# Mutating a helical minibinder against a SPOR domain-containing protein

The site on this SPOR domain-containing protein from Geobacteraceae posed a mixed chemical problem: leucines and prolines lay among arginines and acidic side chains. Covering such a surface means burying nonpolar atoms while leaving nearby charges paired or in water. All structures and binding outcomes here were predicted by computation, and none came from an assay.

Target sequence: MTACGDGDGSANLPGTQRQYEWVALEQLLLPTPLPENGKYAILVGEFAVVEGANNLHLQVTALGLLSSIIPVVDKDGQHSFFVSAGSFESLDEAREHRLPISRDLRINDPLSIILLPPEN

Starting binder, 73 residues: SLEEIVRNVNEARLKEALELQDRFEELVAKYGPEEALRRLKEEPDYKEKLAKADGAFYNRHLDRFVAEYRAAQ

Predicted structure:
């Protein structure tokens, strides 16, 4: 996906912002073996602030795709907001949607696939 | 049209980058991230695919994957 350095050196206090339930970045990586009932999505953007993510989120929903804004914290404590597109039942299905989605969103970067967090 | 040609060239580059990404992930599932990276770079068409994928962009993405997979171990 996002080869651009979308994350910046924002605040070093992960988990101190009570308005978001932060997801650890490793939870979105594809595990080995893949979960039997996993849901997969295309990562279409990463933003330092939620306002940037809101705009892309709306663009994805305007295409008729499911979309989520996922508050993410990495191992270094850096906060970012990931925008997902779609909810696919298999990795192969998600892979097939990467080029069409990048075309529709006019994104010139290769898109990554993430494992969606459980809804509950 | 010129717009269509530019779009087709960009999509071909993205397709090559995605193929390398998928192959890397397959190798990670079998060998772990460090051995996967070594094996990917030893494949006979790697340099050609990397060049077609606009290598600077793909190289940064690949390095991020290795770092994140190591952190997840």
């Amino acid at each position: 996906m996002t080869a651009c350095g979308d994350g910046d050196g924002s605040a070093n206090l992960p988990g101190t912002q009570r308005q978001y339930e932060w997801v650890a970045l490793e939870q979105l990586l594809l595990p080995t073996p893949l979960p039997e009932n996993g849901k997969y999505a295309i990562l279409v953007g990463e933003f330092a602030v939620v306002e940037g993510a809101n705009n892309l989120h709306l663009q994805v929903t305007a295409l008729g795709l499911l979309s989520s804004i996922i508050p993410v914290v990495d191992k270094d404590g850096q906060h970012s907001f990931f925008v997902s597109a779609g909810s696919f039942e298999s990795l192969d299905e998600a892979r097939e949607h990467r080029l069409p989605i990048s075309r529709d969103l006019r994104i010139n970067d290769p898109l990554s696939i993430i494992l969606l967090p459980p809804e509950n | 049209s010129l717009e269509e040609i530019v779009r087709n060239v960009n999509e071909a580059r993205l397709k090559e980058a995605l193929e390398l990404q998928d192959r890397f992930e397959e190798l990670v599932a079998k060998y772990g991230p460090e051995e996967a990276l070594r094996r990917l770079k030893e494949e006979p068409d790697y340099k050609e695919k990397l060049a077609k994928a606009d290598g600077a962009f793909y190289n940064r993405h690949l390095d991020r994957f290795v770092a994140e997979y190591r952190a997840a171990q």

The binder met the target through helices 1 and 4. Each mutant was made from, and compared with, the template, meaning the best design up to that point.

## p.Asn10Arg

In helix 1, p.Asn10Arg ranked far lower than the template. Asn10 had rested against target Asn108 and hydrogen-bonded to it. The mutant could not be placed reliably, perhaps because a long, charged side chain did not suit this spot.

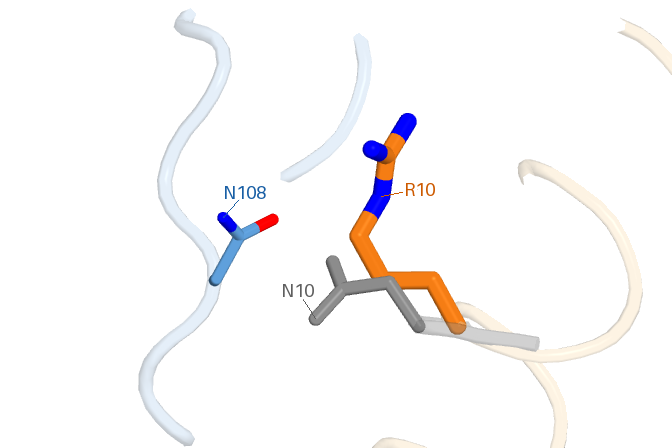
Binder p.Asn10Arg, with the old side chain gray, the new one orange and target Asn108 blue. Here and below, any dashes link polar atoms that lie close in one sampled model; only those that persist from model to model count as bonds in the text.

## p.Glu11Tyr

Predicted binding was much weaker with p.Glu11Tyr in helix 1. Glu11 had formed a salt bridge with target Arg103, which a neutral ring cannot reproduce. No dependable complex emerged.

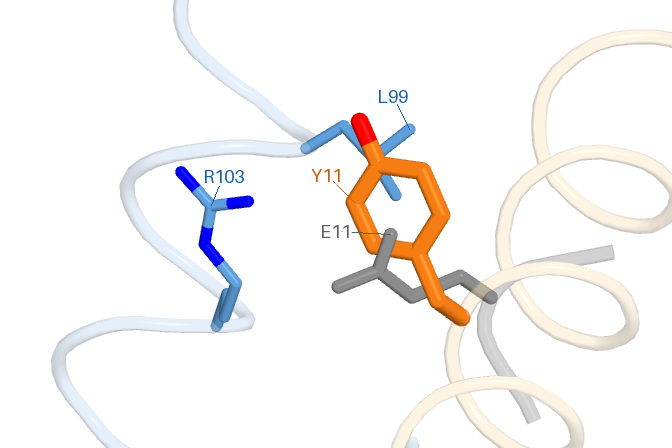
Binder p.Glu11Tyr with target Leu99 and Arg103.

## p.Asp22Ala

The calculation strongly disfavored p.Asp22Ala, farther along helix 1. Asp22 had lain against target Arg95 and paired with the charges of Arg95 and Arg98. The mutant's placement was uncertain, plausibly because those arginines had lost an acidic partner.

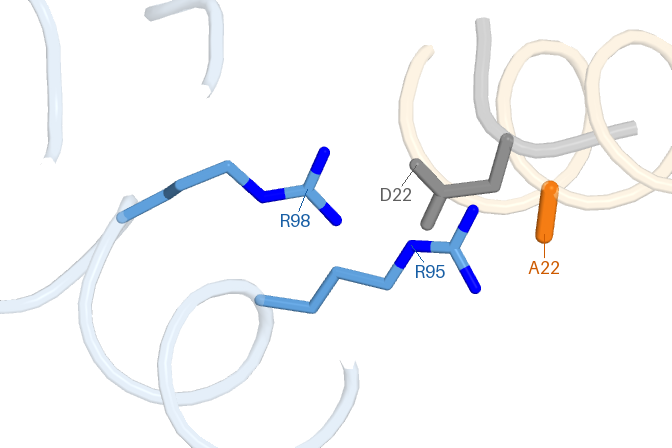
Binder p.Asp22Ala laid onto the template's pose, with target Arg95 and Arg98.

## p.Leu14Phe

By the model, p.Leu14Phe made the design far less likely to bind. Leu14, in helix 1, had nestled among target Leu99, Asn108, Asp109 and Pro110. Phenylalanine is also hydrophobic but gave no trustworthy binding geometry, suggesting that its ring was too bulky.

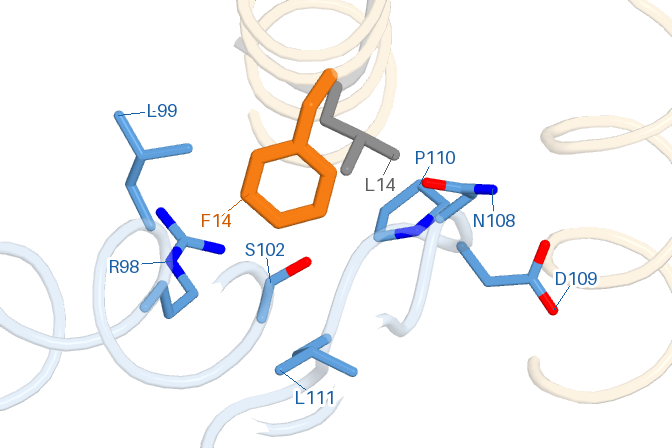
Binder p.Leu14Phe among target residues including Leu99, Asn108, Asp109 and Pro110.

## p.Phe57Gly

In helix 4, p.Phe57Gly ranked lower. Neither residue touched the target consistently, though binder Asn10 lost its hydrogen bond to target Asn108. Glycine may have loosened the helix or the binder's internal packing.

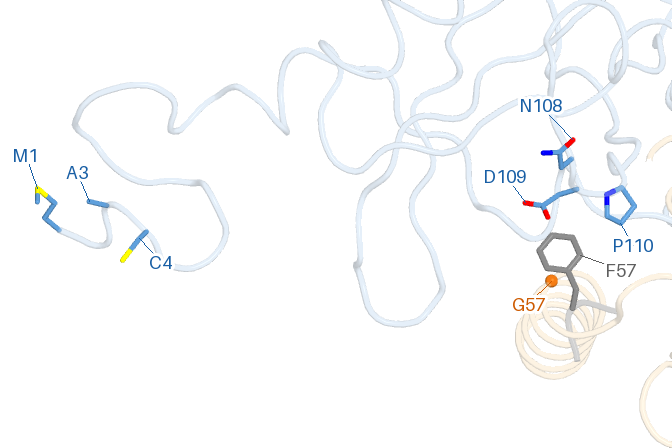
Binder p.Phe57Gly with target Met1, Ala3, Cys4 and Asn108 to Pro110.

## p.Asn10Thr

The ranking was about unchanged by p.Asn10Thr, and the template was kept. Threonine still touched target Asn108 but without the hydrogen bond, and binder Arg7 came near the like charge of target Arg103. That bond therefore seemed dispensable, pointing to size or charge as the earlier problem with arginine.

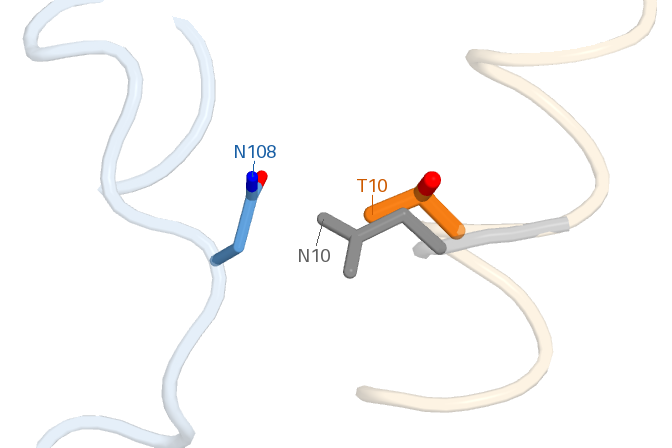
Binder p.Asn10Thr beside target Asn108.

## p.Ala17Asn

The helix 1 mutation p.Ala17Asn was expected to hurt considerably. Alanine's methyl group had sat against target Pro110. The model found no reliable arrangement with asparagine, whose larger, polar side chain probably fitted poorly against the proline ring.

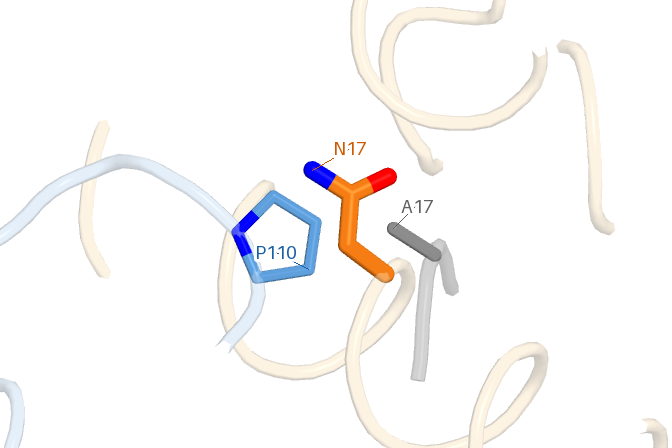
Binder p.Ala17Asn beside target Pro110.

## p.Leu14Arg

With p.Leu14Arg, predicted binding was far weaker. Leucine's fit against target Leu99 and Pro110 gave way to an ill-defined complex. Arginine probably brought too much length, along with a positive charge near target Arg98 and Arg103.

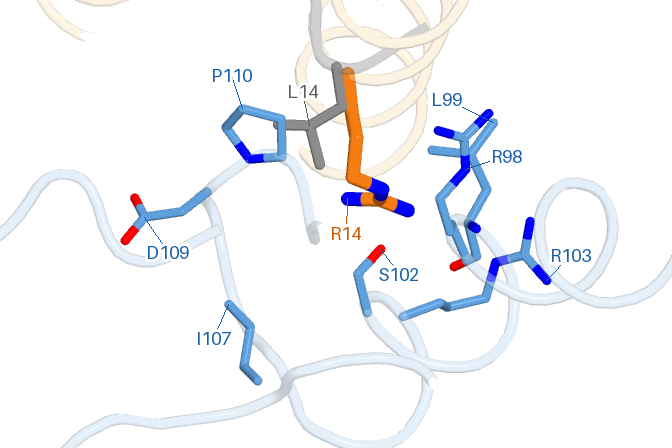
Binder p.Leu14Arg laid onto the template's pose, with target residues including Arg98, Leu99, Arg103 and Pro110.

## p.Leu14Gln

The p.Leu14Gln mutant ranked far lower. Glutamine kept leucine's neighbors and added hydrogen bonds to target Ser102 and the backbone of target Ile107 and Asn108. These apparently did not repay the cost of taking an amide out of water and giving up a nonpolar side chain.

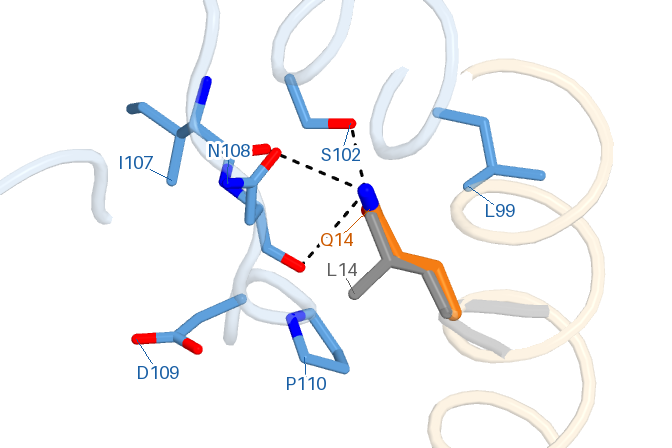
Binder p.Leu14Gln with target Leu99, Ser102 and Ile107 to Pro110.

## p.Glu11Lys

The charge reversal p.Glu11Lys was heavily disfavored by the calculation. It replaced the salt bridge to target Arg103 with likely repulsion, and the binder's position became uncertain. Together with the tyrosine result, this suggested a need for negative charge here.

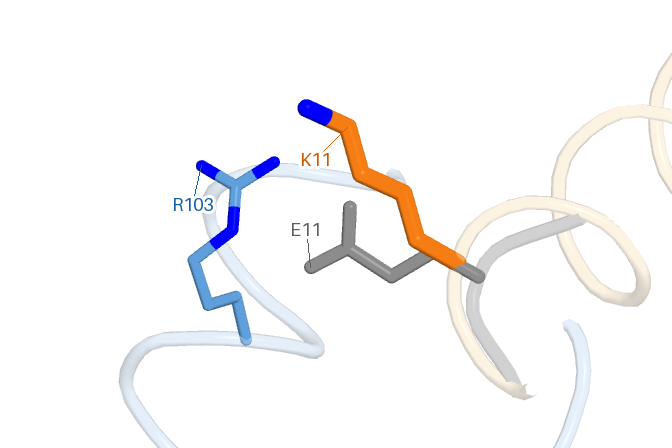
Binder p.Glu11Lys laid onto the template's pose, with target Arg103.

## p.Leu14Ala

The model rated p.Leu14Ala much less likely to bind. No convincing complex formed, presumably because a methyl group could not fill the space leucine had occupied between target Leu99 and Pro110.

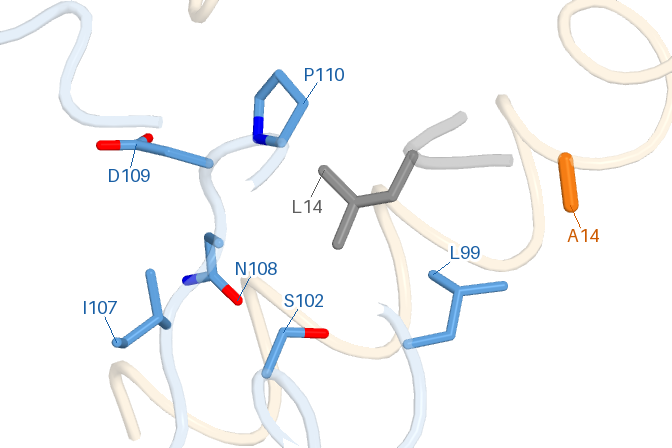
Binder p.Leu14Ala laid onto the template's pose, with target Leu99, Ser102 and Ile107 to Pro110.

## p.Arg60Tyr

In helix 4, p.Arg60Tyr ranked higher and became the template. Arginine had made no lasting target contact, whereas tyrosine hydrogen-bonded to target Glu46. Binder Phe65 also gained contact with target Leu29, and binder Glu68 with target Asp74. The benefit may have come from the new bond, a better-seated helix, or both.

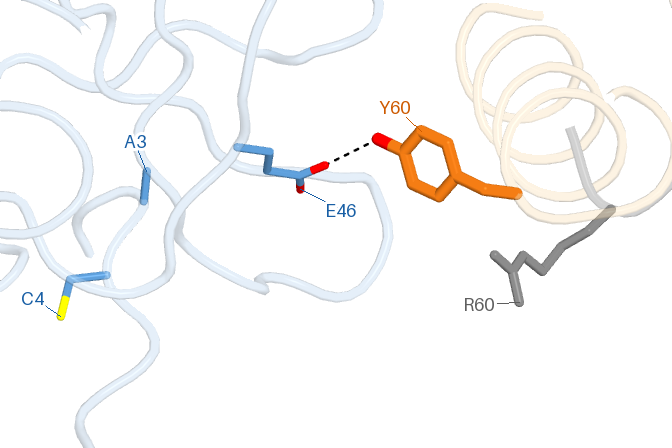
Binder p.Arg60Tyr with target Ala3, Cys4 and Glu46.

## p.Ala56Val

On the Tyr60 template, p.Ala56Val in helix 4 was expected to hurt. Alanine had grazed target Pro110, and valine also brushed target Asn108 and Asp109. Binder Asn10, Arg13 and Leu14 each lost an interaction with Asn108, while binder Glu68 approached the like charge of target Glu46. The added bulk may have nudged the binder out of register.

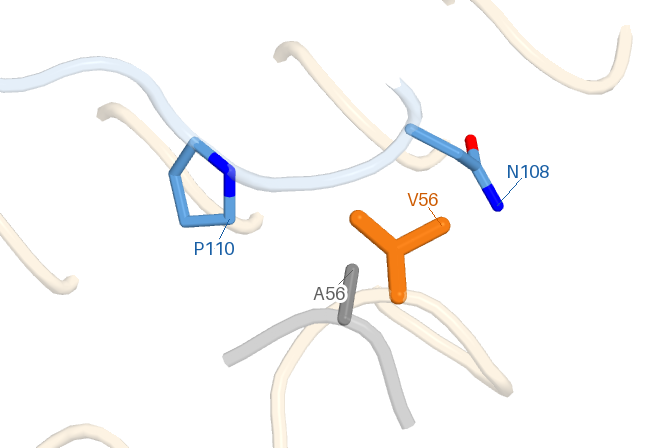
Binder p.Ala56Val with target Asn108 and Pro110, the old binder laid onto the new pose.

## p.Arg13Asn

Predicted binding weakened sharply with p.Arg13Asn in helix 1. Arginine had hydrogen-bonded to the backbone of target Asn108, but asparagine, probably too short, made no persistent contact. Binder Asn10 also lost its bond to Asn108, and binder Val28 and Ala29 left target Pro31, suggesting a shift along the helix.

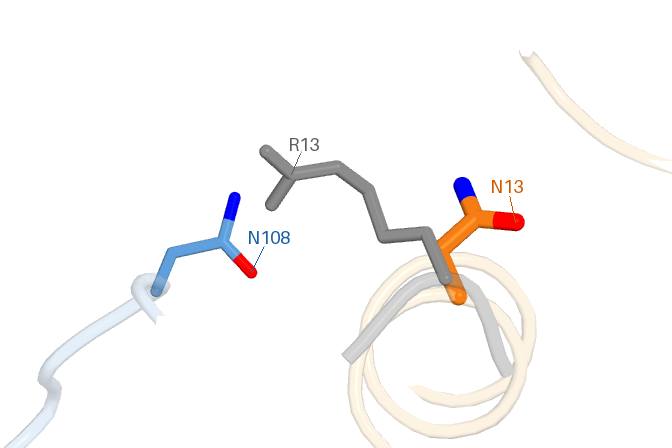
Binder p.Arg13Asn with target Asn108.

## p.Glu68Leu

The calculation strongly favored p.Glu68Leu in helix 4, and it joined Tyr60 in the template. Glutamate had touched target Leu25, Leu29, Asp74 and Lys75 and bonded to the Lys75 backbone, but its charge lay close to acidic Glu26 and Asp74 of the target. Leucine settled against target Leu25, Leu29 and Phe82, probably relieving repulsion while covering a hydrophobic patch.

Elsewhere, binder His61 met target Asp109, binder Ala72 met target Leu25, and binder Ala71 formed a backbone-to-backbone hydrogen bond with target Lys75. The gain came although binder Arg64 lost its salt bridge to target Glu46, and binder Asn10 and Arg13 lost their hydrogen bonds to target Asn108.

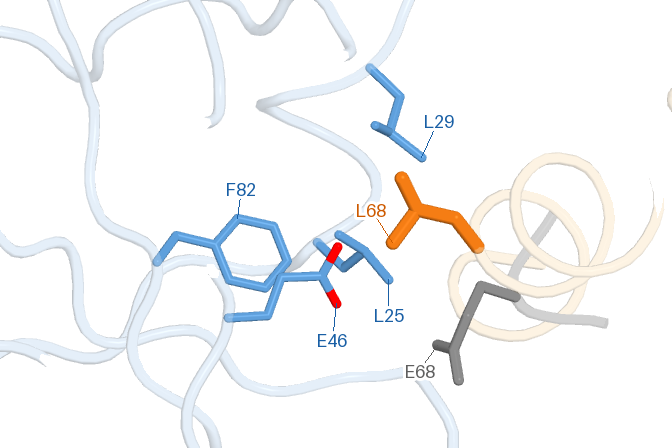
Binder p.Glu68Leu with target Leu25, Leu29, Glu46 and Phe82, the old binder laid onto the new pose.

## p.Leu14Val

The p.Leu14Val mutant ranked about level with the template and was not carried forward. Valine retained contact with target Leu99, Asp109 and Pro110 and added Asn108, while binder His61 gained a hydrogen bond to target Asp109. A medium-sized aliphatic residue seemed sufficient, although the other position 14 mutants had been made on an earlier template.

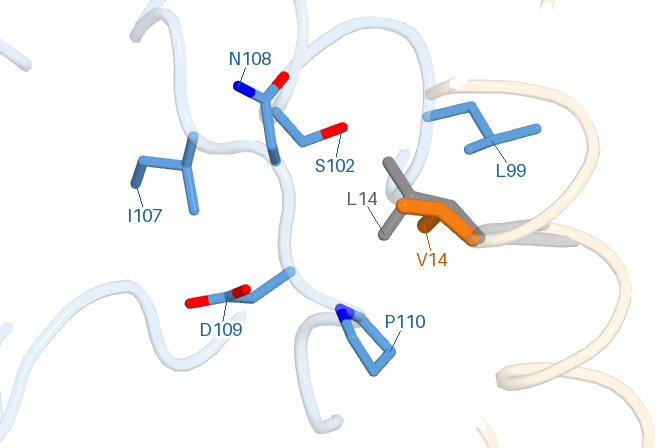
Binder p.Leu14Val with target Leu99, Ser102 and Ile107 to Pro110.

## The resulting design

The best design carried p.Arg60Tyr and p.Glu68Leu. It ranked far higher than the start, and its interface was predicted with confidence.

Final binder: SLEEIVRNVNEARLKEALELQDRFEELVAKYGPEEALRRLKEEPDYKEKLAKADGAFYNYHLDRFVALYRAAQ

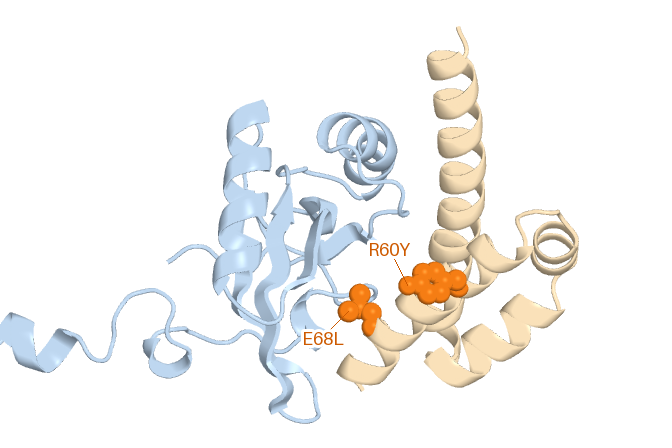
The final complex, with the target pale blue, the binder pale orange and the side chains from p.Arg60Tyr and p.Glu68Leu as orange spheres.

## What this target wanted from a binder

On helix 1, the predictions favored acidic residues flanking a nonpolar center. Binder Glu11 paired with target Arg103, and binder Asp22 with target Arg95 and Arg98. Between them, the target's Leu99 and Pro110 surface suited leucine or valine at binder position 14 and a small alanine at 17. Binder Leu18 and Glu25 extended this pattern but were never varied.

On helix 4, the predictions favored leucine at 68, facing target Leu25, Leu29 and Phe82. They also preferred Tyr60, Phe57 and, on helix 1, Arg13 over the alternatives tried. None of those three held a steady target contact in the final complex, so contacts did not fully explain their value.

The calculation disfavored removing the acids at binder positions 11 and 22, placing bulky, polar or very small residues at 14, and leaving glutamate at 68. It also disfavored arginine at 10 and the larger replacements tried at 17 and 56. Overall, matching size and charge appeared to matter more for predicted binding than adding hydrogen bonds.